The surface this binder covers is almost entirely helical, a stretch of leucines, isoleucines and alanines interspersed with aromatic rings, polar side chains and arginines. It belongs to a bacterial tetracyclin repressor-like C-terminal domain-containing protein, and the 88-residue minibinder lays two helices across it. All structures and binding effects here are model predictions, so experiments might show something different.

The target sequence: MLRRANRHWSSPLGMILRDLIAAAGGAQALLAQLGEQSTDAAAATWLVILGRAVARGEASPESLHPRVATVAIVLLRNEFVTRGVPAAPDEVLIEIVDEVYLPLVRAR

The starting binder: SLEEKIAALKKTIEQLKKAADNAEKTIIQAYLNLVKKAKREKPGMLAFLKFLLKVYVIFEITLVKEFAKDVVEDMKEEIAELEAAIAS

A model of the two together, with the target as the first chain:
Amino acid sequence: MLRRANRHWSSPLGMILRDLIAAAGGAQALLAQLGEQSTDAAAATWLVILGRAVARGEASPESLHPRVATVAIVLLRNEFVTRGVPAAPDEVLIEIVDEVYLPLVRAR
Amino acid sequence: SLEEKIAALKKTIEQLKKAADNAEKTIIQAYLNLVKKAKREKPGMLAFLKFLLKVYVIFEITLVKEFAKDVVEDMKEEIAELEAAIAS
């Protein structure tokens, strides 16, 4: 999951978007609102995906919460959109997965 | 049973497709609302902001729909394997 999202944000389209955001200066609030609304709109999709992991015994049923289902994507988006990195280092991806996502989906 | 696993996968595929389509519609609505906000707050920059928001919307829709599509493809492969096992 997270490697695919990192590839998407690292793509030429993602790099163009980051350059446009940097140029936009005063538009950051509008972009933040769109990012938040996009995450909220996609939460049901991410919950279905997490539900498949639960059905396979890979995640706890108690983890089926929109915040848990979206947390990894939100953290990765922040690396690209807010921090402006061209690609998240593997260490950051591992940190998000091992220290945040896996504890939340396996905790119970 | 294998037949029950196949039925559950088919149900999840339909749920995922519907959720991704609904996400697309909602993100487009968010775009339209934010264009209106940009028109009120920064009318001199509207053409640029409209283009920027459109690129961002396409990017966000592509992320969720392409990932949903990949998961649907994985589930279809699993269904095909289960169907082959039943036939053997």

Each mutant makes one change to the incumbent, the best binder so far, and is compared with it.

## Ala20 to glutamine

On a budget that covers only improvements, does glutamine in place of Ala20 qualify? It doesn't; predicted binding is flat. On the binder's first helix, alanine makes a backbone hydrogen bond to target Thr45. Glutamine only grazes that threonine, apparently at little cost.

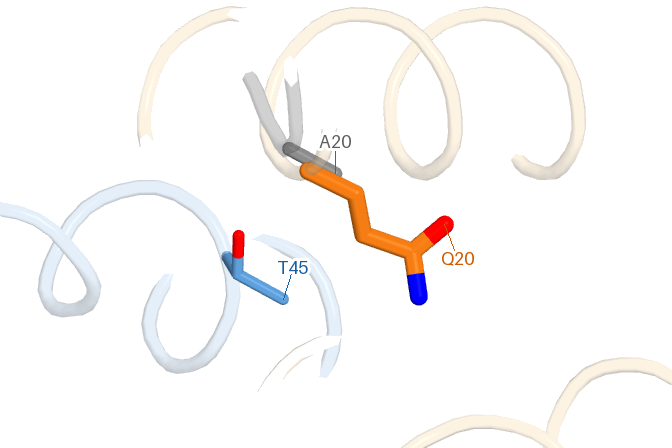
Ala20 (gray) and its glutamine replacement (orange) beside target Thr45 (blue). Here and below, any dashes link polar atoms that lie close in one sampled model; the text follows the consensus of the predictions, so the two can differ.

## Val57 to isoleucine

Would isoleucine in place of Val57 loosen the binder's grip? No, the modelled grip stays about the same. Both side chains reach from the second helix to target Leu34, and the extra carbon finds no new partner.

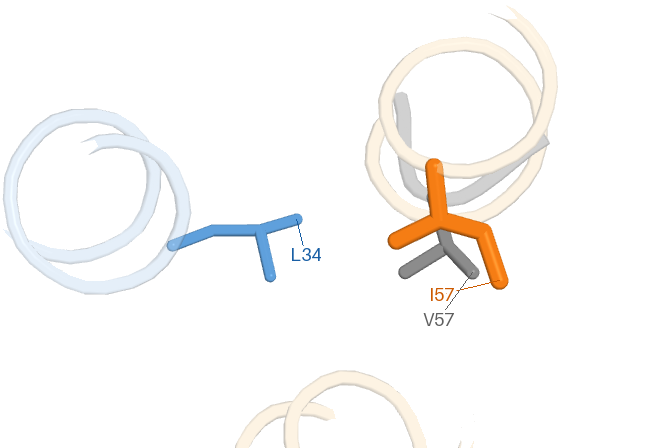
Isoleucine in place of Val57, with target Leu34.

## Ala19 to histidine

Is a mutant with histidine in place of Ala19 better or worse? Neither; it is predicted to bind about as well. Histidine keeps this first-helix position against target Ala44 and Thr45, though the backbone hydrogen bond to Thr45 goes.

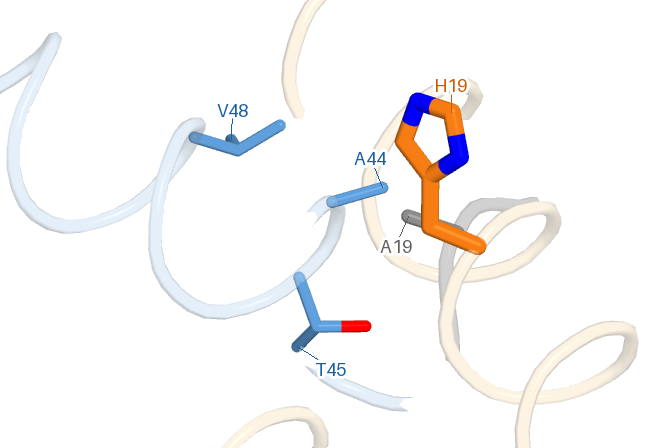
Histidine in place of Ala19, with target Ala44, Thr45 and Val48.

## Gln15 to serine

Any binding penalty from serine in place of Gln15? None is predicted, and no bonus either. The first-helix glutamine rests on target Val48, while the shorter serine makes no lasting contact, suggesting that this interaction contributes little.

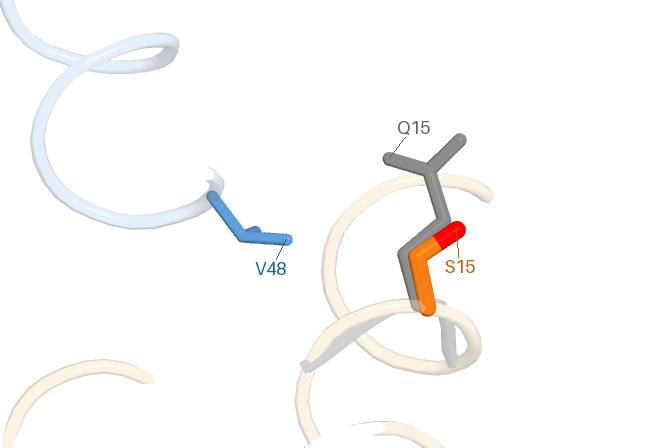
Serine in place of Gln15, with target Val48.

## Ala23 to isoleucine

Imagine isoleucine in place of Ala23: how would affinity compare? Computed affinity is far lower. This first-helix alanine just brushes target Ala41, Ala42 and Thr45. Isoleucine presses against Ala41, while binder Gln15, Leu16 and Ala19 each lose an interaction. The branched side chain probably wedges the helix away from the target.

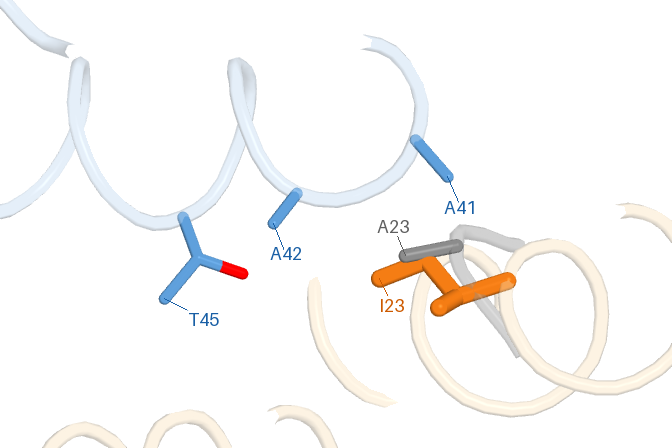
Isoleucine in place of Ala23, with target Ala41, Ala42 and Thr45.

## Phe67 to isoleucine

Gain, loss or no change from isoleucine in place of Phe67? A predicted gain, and this mutant becomes the incumbent. From the second helix, isoleucine keeps the ring's contacts with target Met1, Arg4 and Trp46 but gives up Ile49. A smaller hydrophobic group may fit more comfortably, though the contacts alone don't explain the gain.

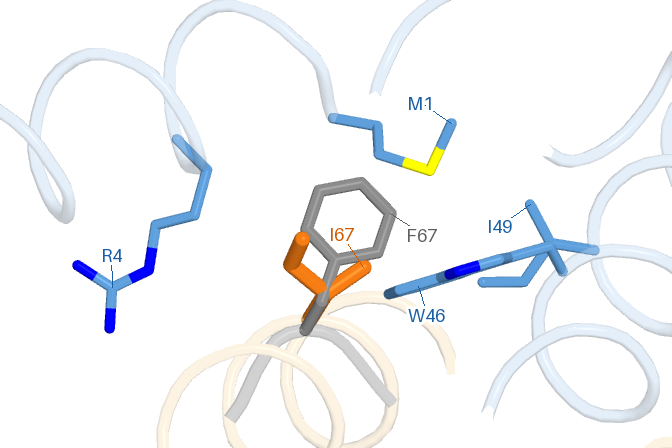
Isoleucine in place of Phe67, with target Met1, Arg4, Trp46 and Ile49.

## Lys37 to glutamine

Does glutamine in place of Lys37 earn a place in the budget? No, computed binding is level. Both residues lean from the first helix onto target Leu30. Only lysine hydrogen-bonds to target Gln33, so that bond looks dispensable.

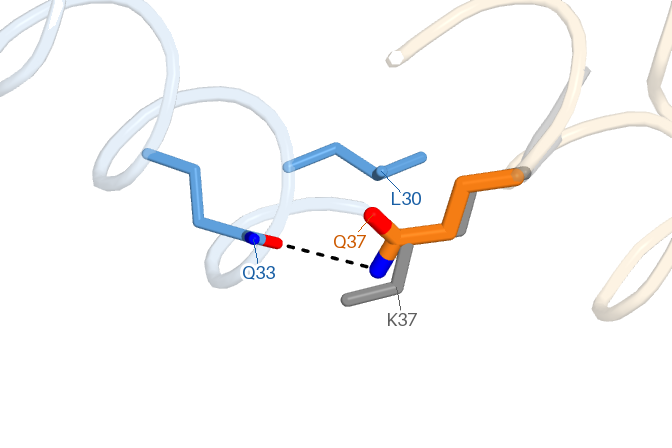
Glutamine in place of Lys37, with target Leu30 and Gln33.

## Ala19 to histidine, with Ile67

Now that the binder carries Ile67, would histidine in place of Ala19 weaken its hold? No, the predicted hold hardly changes. Histidine again meets target Ala44 and Thr45 without the backbone hydrogen bond. Elsewhere, contacts come and go with no apparent net effect.

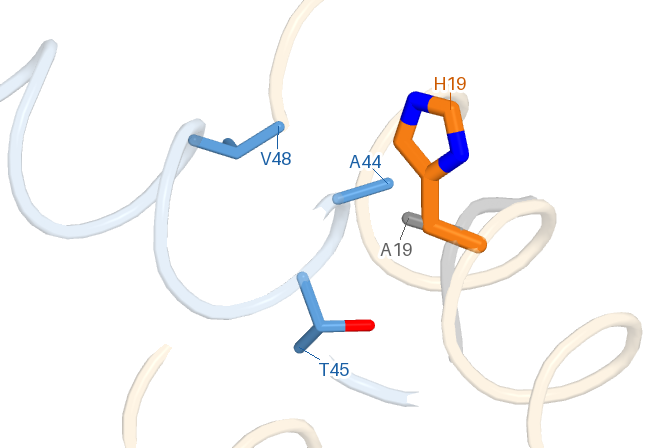
Histidine in place of Ala19, again with target Ala44, Thr45 and Val48.

## Lys42 to serine

Say we order the mutant with serine in place of Lys42: does it bind the target more or less tightly than the incumbent? Neither; predicted binding is about the same. The lysine sits in the loop between the binder's helices and only skims target Gly26, so little seems lost when serine makes no stable contact.

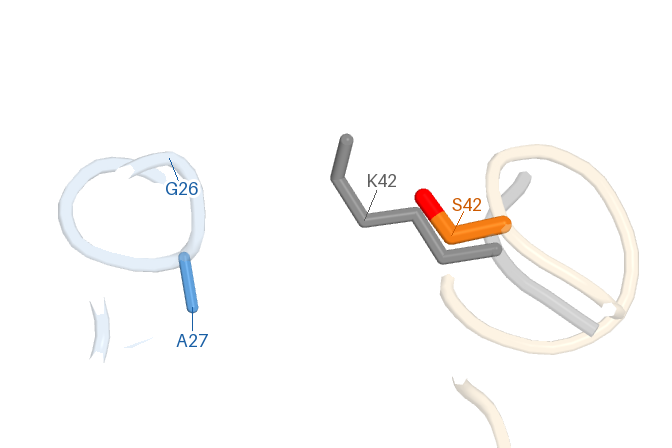
Serine in place of Lys42, with target Gly26 and Ala27.

## Leu63 to phenylalanine

Is there a penalty for phenylalanine in place of Leu63? None; it brings a predicted bonus and joins Ile67 in the incumbent. On the second helix, leucine touches target Ala5 and His8. Phenylalanine keeps both and adds Arg4, Trp46 and Ile73, so its flat ring plausibly fills space that leucine leaves empty.

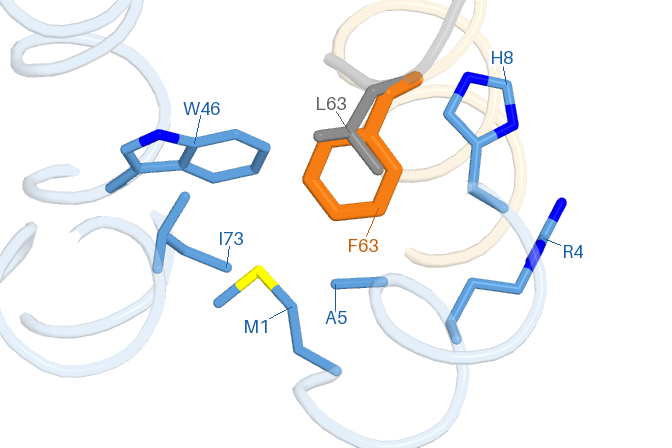
Phenylalanine in place of Leu63, with target Met1, Arg4, Ala5, His8, Trp46 and Ile73.

## Glu60 to proline

How would affinity compare with proline in place of Glu60? It is predicted to be far lower. Glutamate lies against target Ser38 and forms a salt bridge with target Arg77. The mutant cannot be placed reliably on the target, so its contacts are unknown. Proline lacks the backbone hydrogen that helices depend on, and likely distorts the second helix.

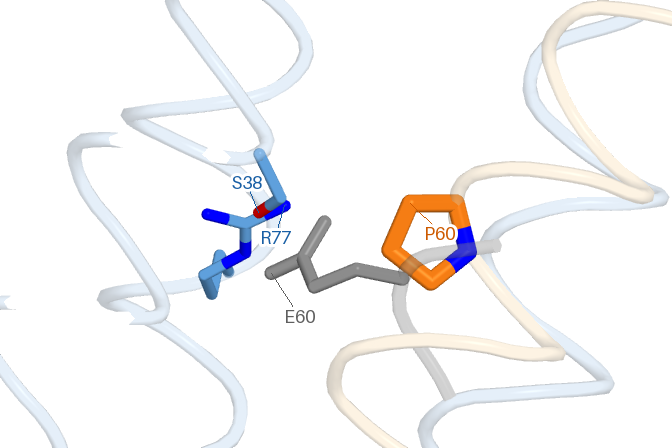
Proline in place of Glu60, with target Ser38 and Arg77.

## Phe48 to leucine

Is leucine in place of Phe48 a gain, a loss or neither? A loss in modelled binding. Near the start of the second helix, the ring covers target Ala23 and Ala24, whereas leucine finds no consistent partner. Such small target residues may need a broad side chain to reach them.

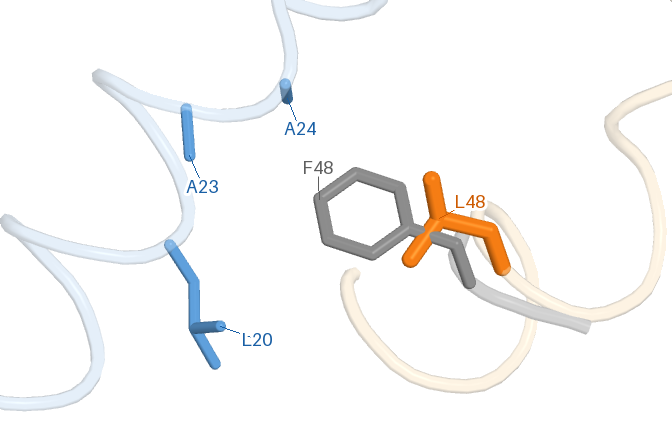
Leucine in place of Phe48, with target Leu20, Ala23 and Ala24.

## Phe63 to tryptophan

If only improvements get funded, does tryptophan in place of Phe63 qualify? It doesn't; predicted binding falls sharply. Tryptophan retains target Ala5, His8 and Ile73 but loses Arg4 and Trp46. With leucine also trailing phenylalanine, the site appears to suit a single ring, the double ring being too bulky.

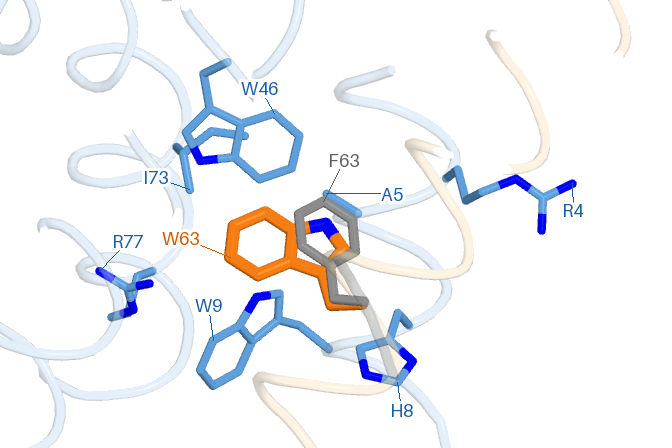
Tryptophan in place of Phe63, with target residues including Arg4, Ala5, His8, Trp46 and Ile73.

## Ala7 to glutamate

Would the binder lose grip with glutamate in place of Ala7? No, its expected grip is much the same. This position lies early in the first helix, where neither side chain engages the target.

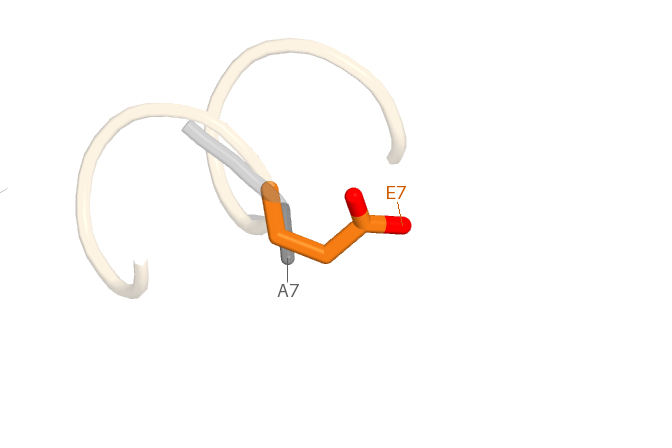
Glutamate in place of Ala7, with no target residue near enough to draw.

## Thr62 to phenylalanine

Suppose we order phenylalanine in place of Thr62: does it bind better or worse? Far worse, in the prediction. Either residue meets only target His8 from the second helix, but the mutation costs other contacts, including that between binder Phe63 and target Arg4. The added ring may crowd its neighbour and shift the helix.

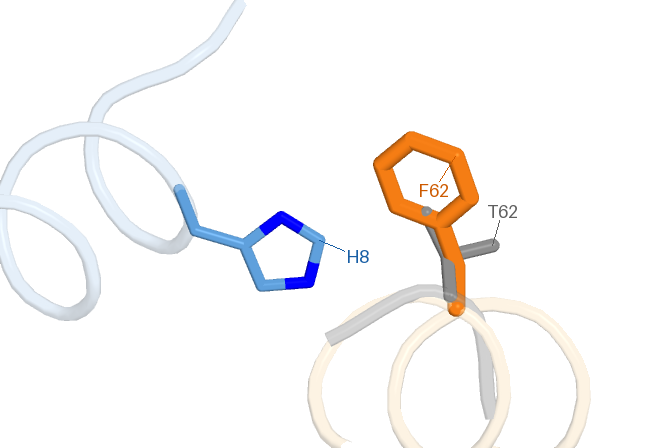
Phenylalanine in place of Thr62, with target His8.

## Asp70 to asparagine

Any cost to asparagine in place of Asp70? No computed cost, and no benefit. The second-helix aspartate forms a salt bridge with target Arg4. Neutral asparagine simply rests against that arginine, which suggests the charge matters little.

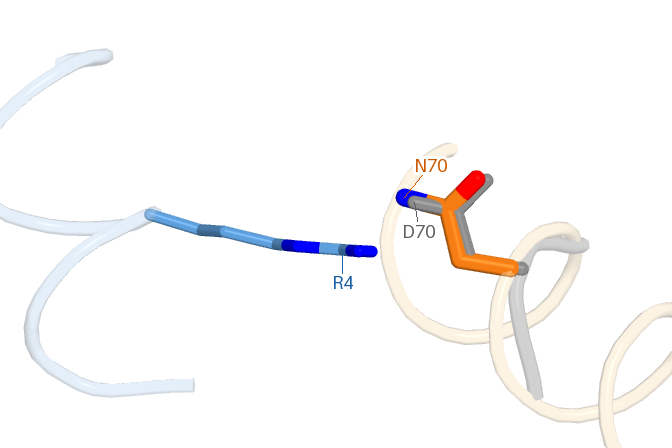
Asparagine in place of Asp70, with target Arg4.

## Lys37 to isoleucine

Picture the incumbent with isoleucine in place of Lys37: what happens to affinity? Predicted affinity is roughly unchanged. Like glutamine, isoleucine keeps target Leu30 and drops the hydrogen bond to target Gln33. Charged, polar and hydrophobic side chains all seem acceptable here.

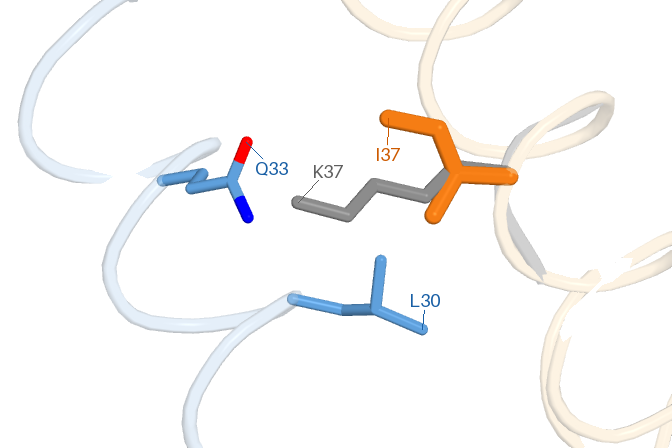
Isoleucine in place of Lys37, with target Leu30 and Gln33.

## Leu52 to alanine

Gain, loss or no change from alanine in place of Leu52? A large predicted gain, making this the new incumbent. Alanine still touches leucine's partners, target Leu20 and Leu31, from the second helix. Binder Leu34 and Ala38 now reach target Leu30, and binder Met45 reaches target Ala24.

Trimming the side chain probably lets this end of the binder settle closer. The gain comes despite some lost contacts, including the salt bridge between binder Glu60 and target Arg77.

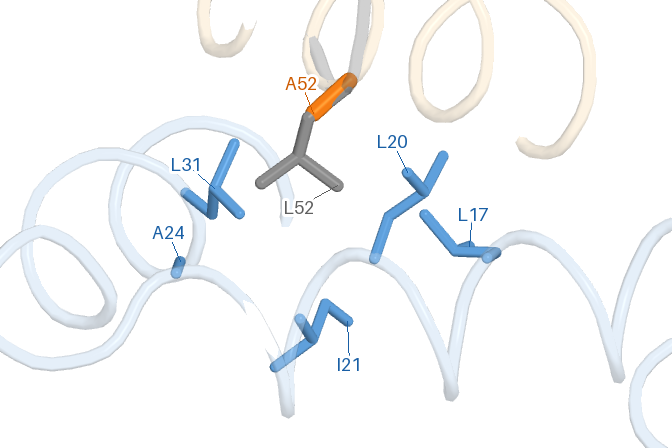
Alanine in place of Leu52, with target Leu17, Leu20, Ile21, Ala24 and Leu31.

## Phe59 to valine

Does valine in place of Phe59 merit a share of the budget? No, predicted binding drops steeply. The second-helix ring spreads across target His8, Trp9, Leu13, Gly14 and Leu17. Valine preserves the backbone hydrogen bond to His8 but no longer nestles against His8 or Gly14, and is probably too short to fill this site.

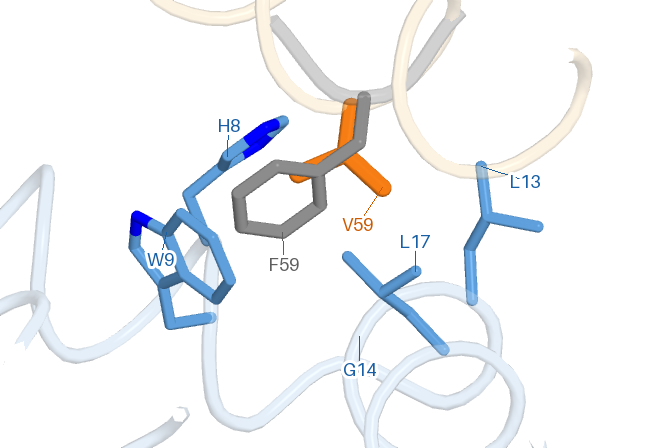
Valine in place of Phe59, with target His8, Trp9, Leu13, Gly14 and Leu17.

## What the target wants

The best design overall has alanine in place of Leu52, phenylalanine in place of Leu63 and isoleucine in place of Phe67. It is predicted to bind far better than the start, with a confidently modelled interface.

Its sequence: SLEEKIAALKKTIEQLKKAADNAEKTIIQAYLNLVKKAKREKPGMLAFLKFALKVYVIFEITFVKEIAKDVVEDMKEEIAELEAAIAS

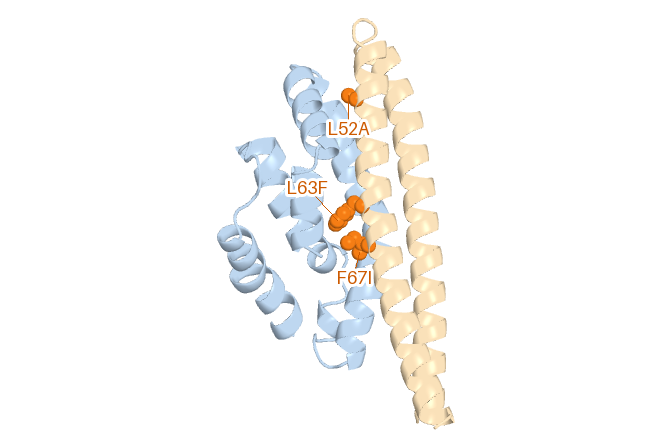
The final complex, with the target pale blue, the binder pale orange and the side chains that differ from the start as orange spheres.

The predictions favor well-sized hydrophobic side chains along the binder's second helix. They prefer phenylalanine at 48, over target Ala23 and Ala24, and at 59 and 63, around target His8. Smaller residues do better at two other positions: alanine at 52, against target Leu20 and Leu31, and isoleucine at 67, beside target Trp46.

They disfavor added bulk at binder positions 23 and 62, tryptophan at 63, smaller aliphatic residues at 48 and 59, and proline at 60. The mutations tried at binder positions 7, 15, 19, 20, 37, 42, 57 and 70 make little predicted difference, even where they remove a hydrogen bond or salt bridge. On this surface, a close fit appears to count for more than any of those polar interactions.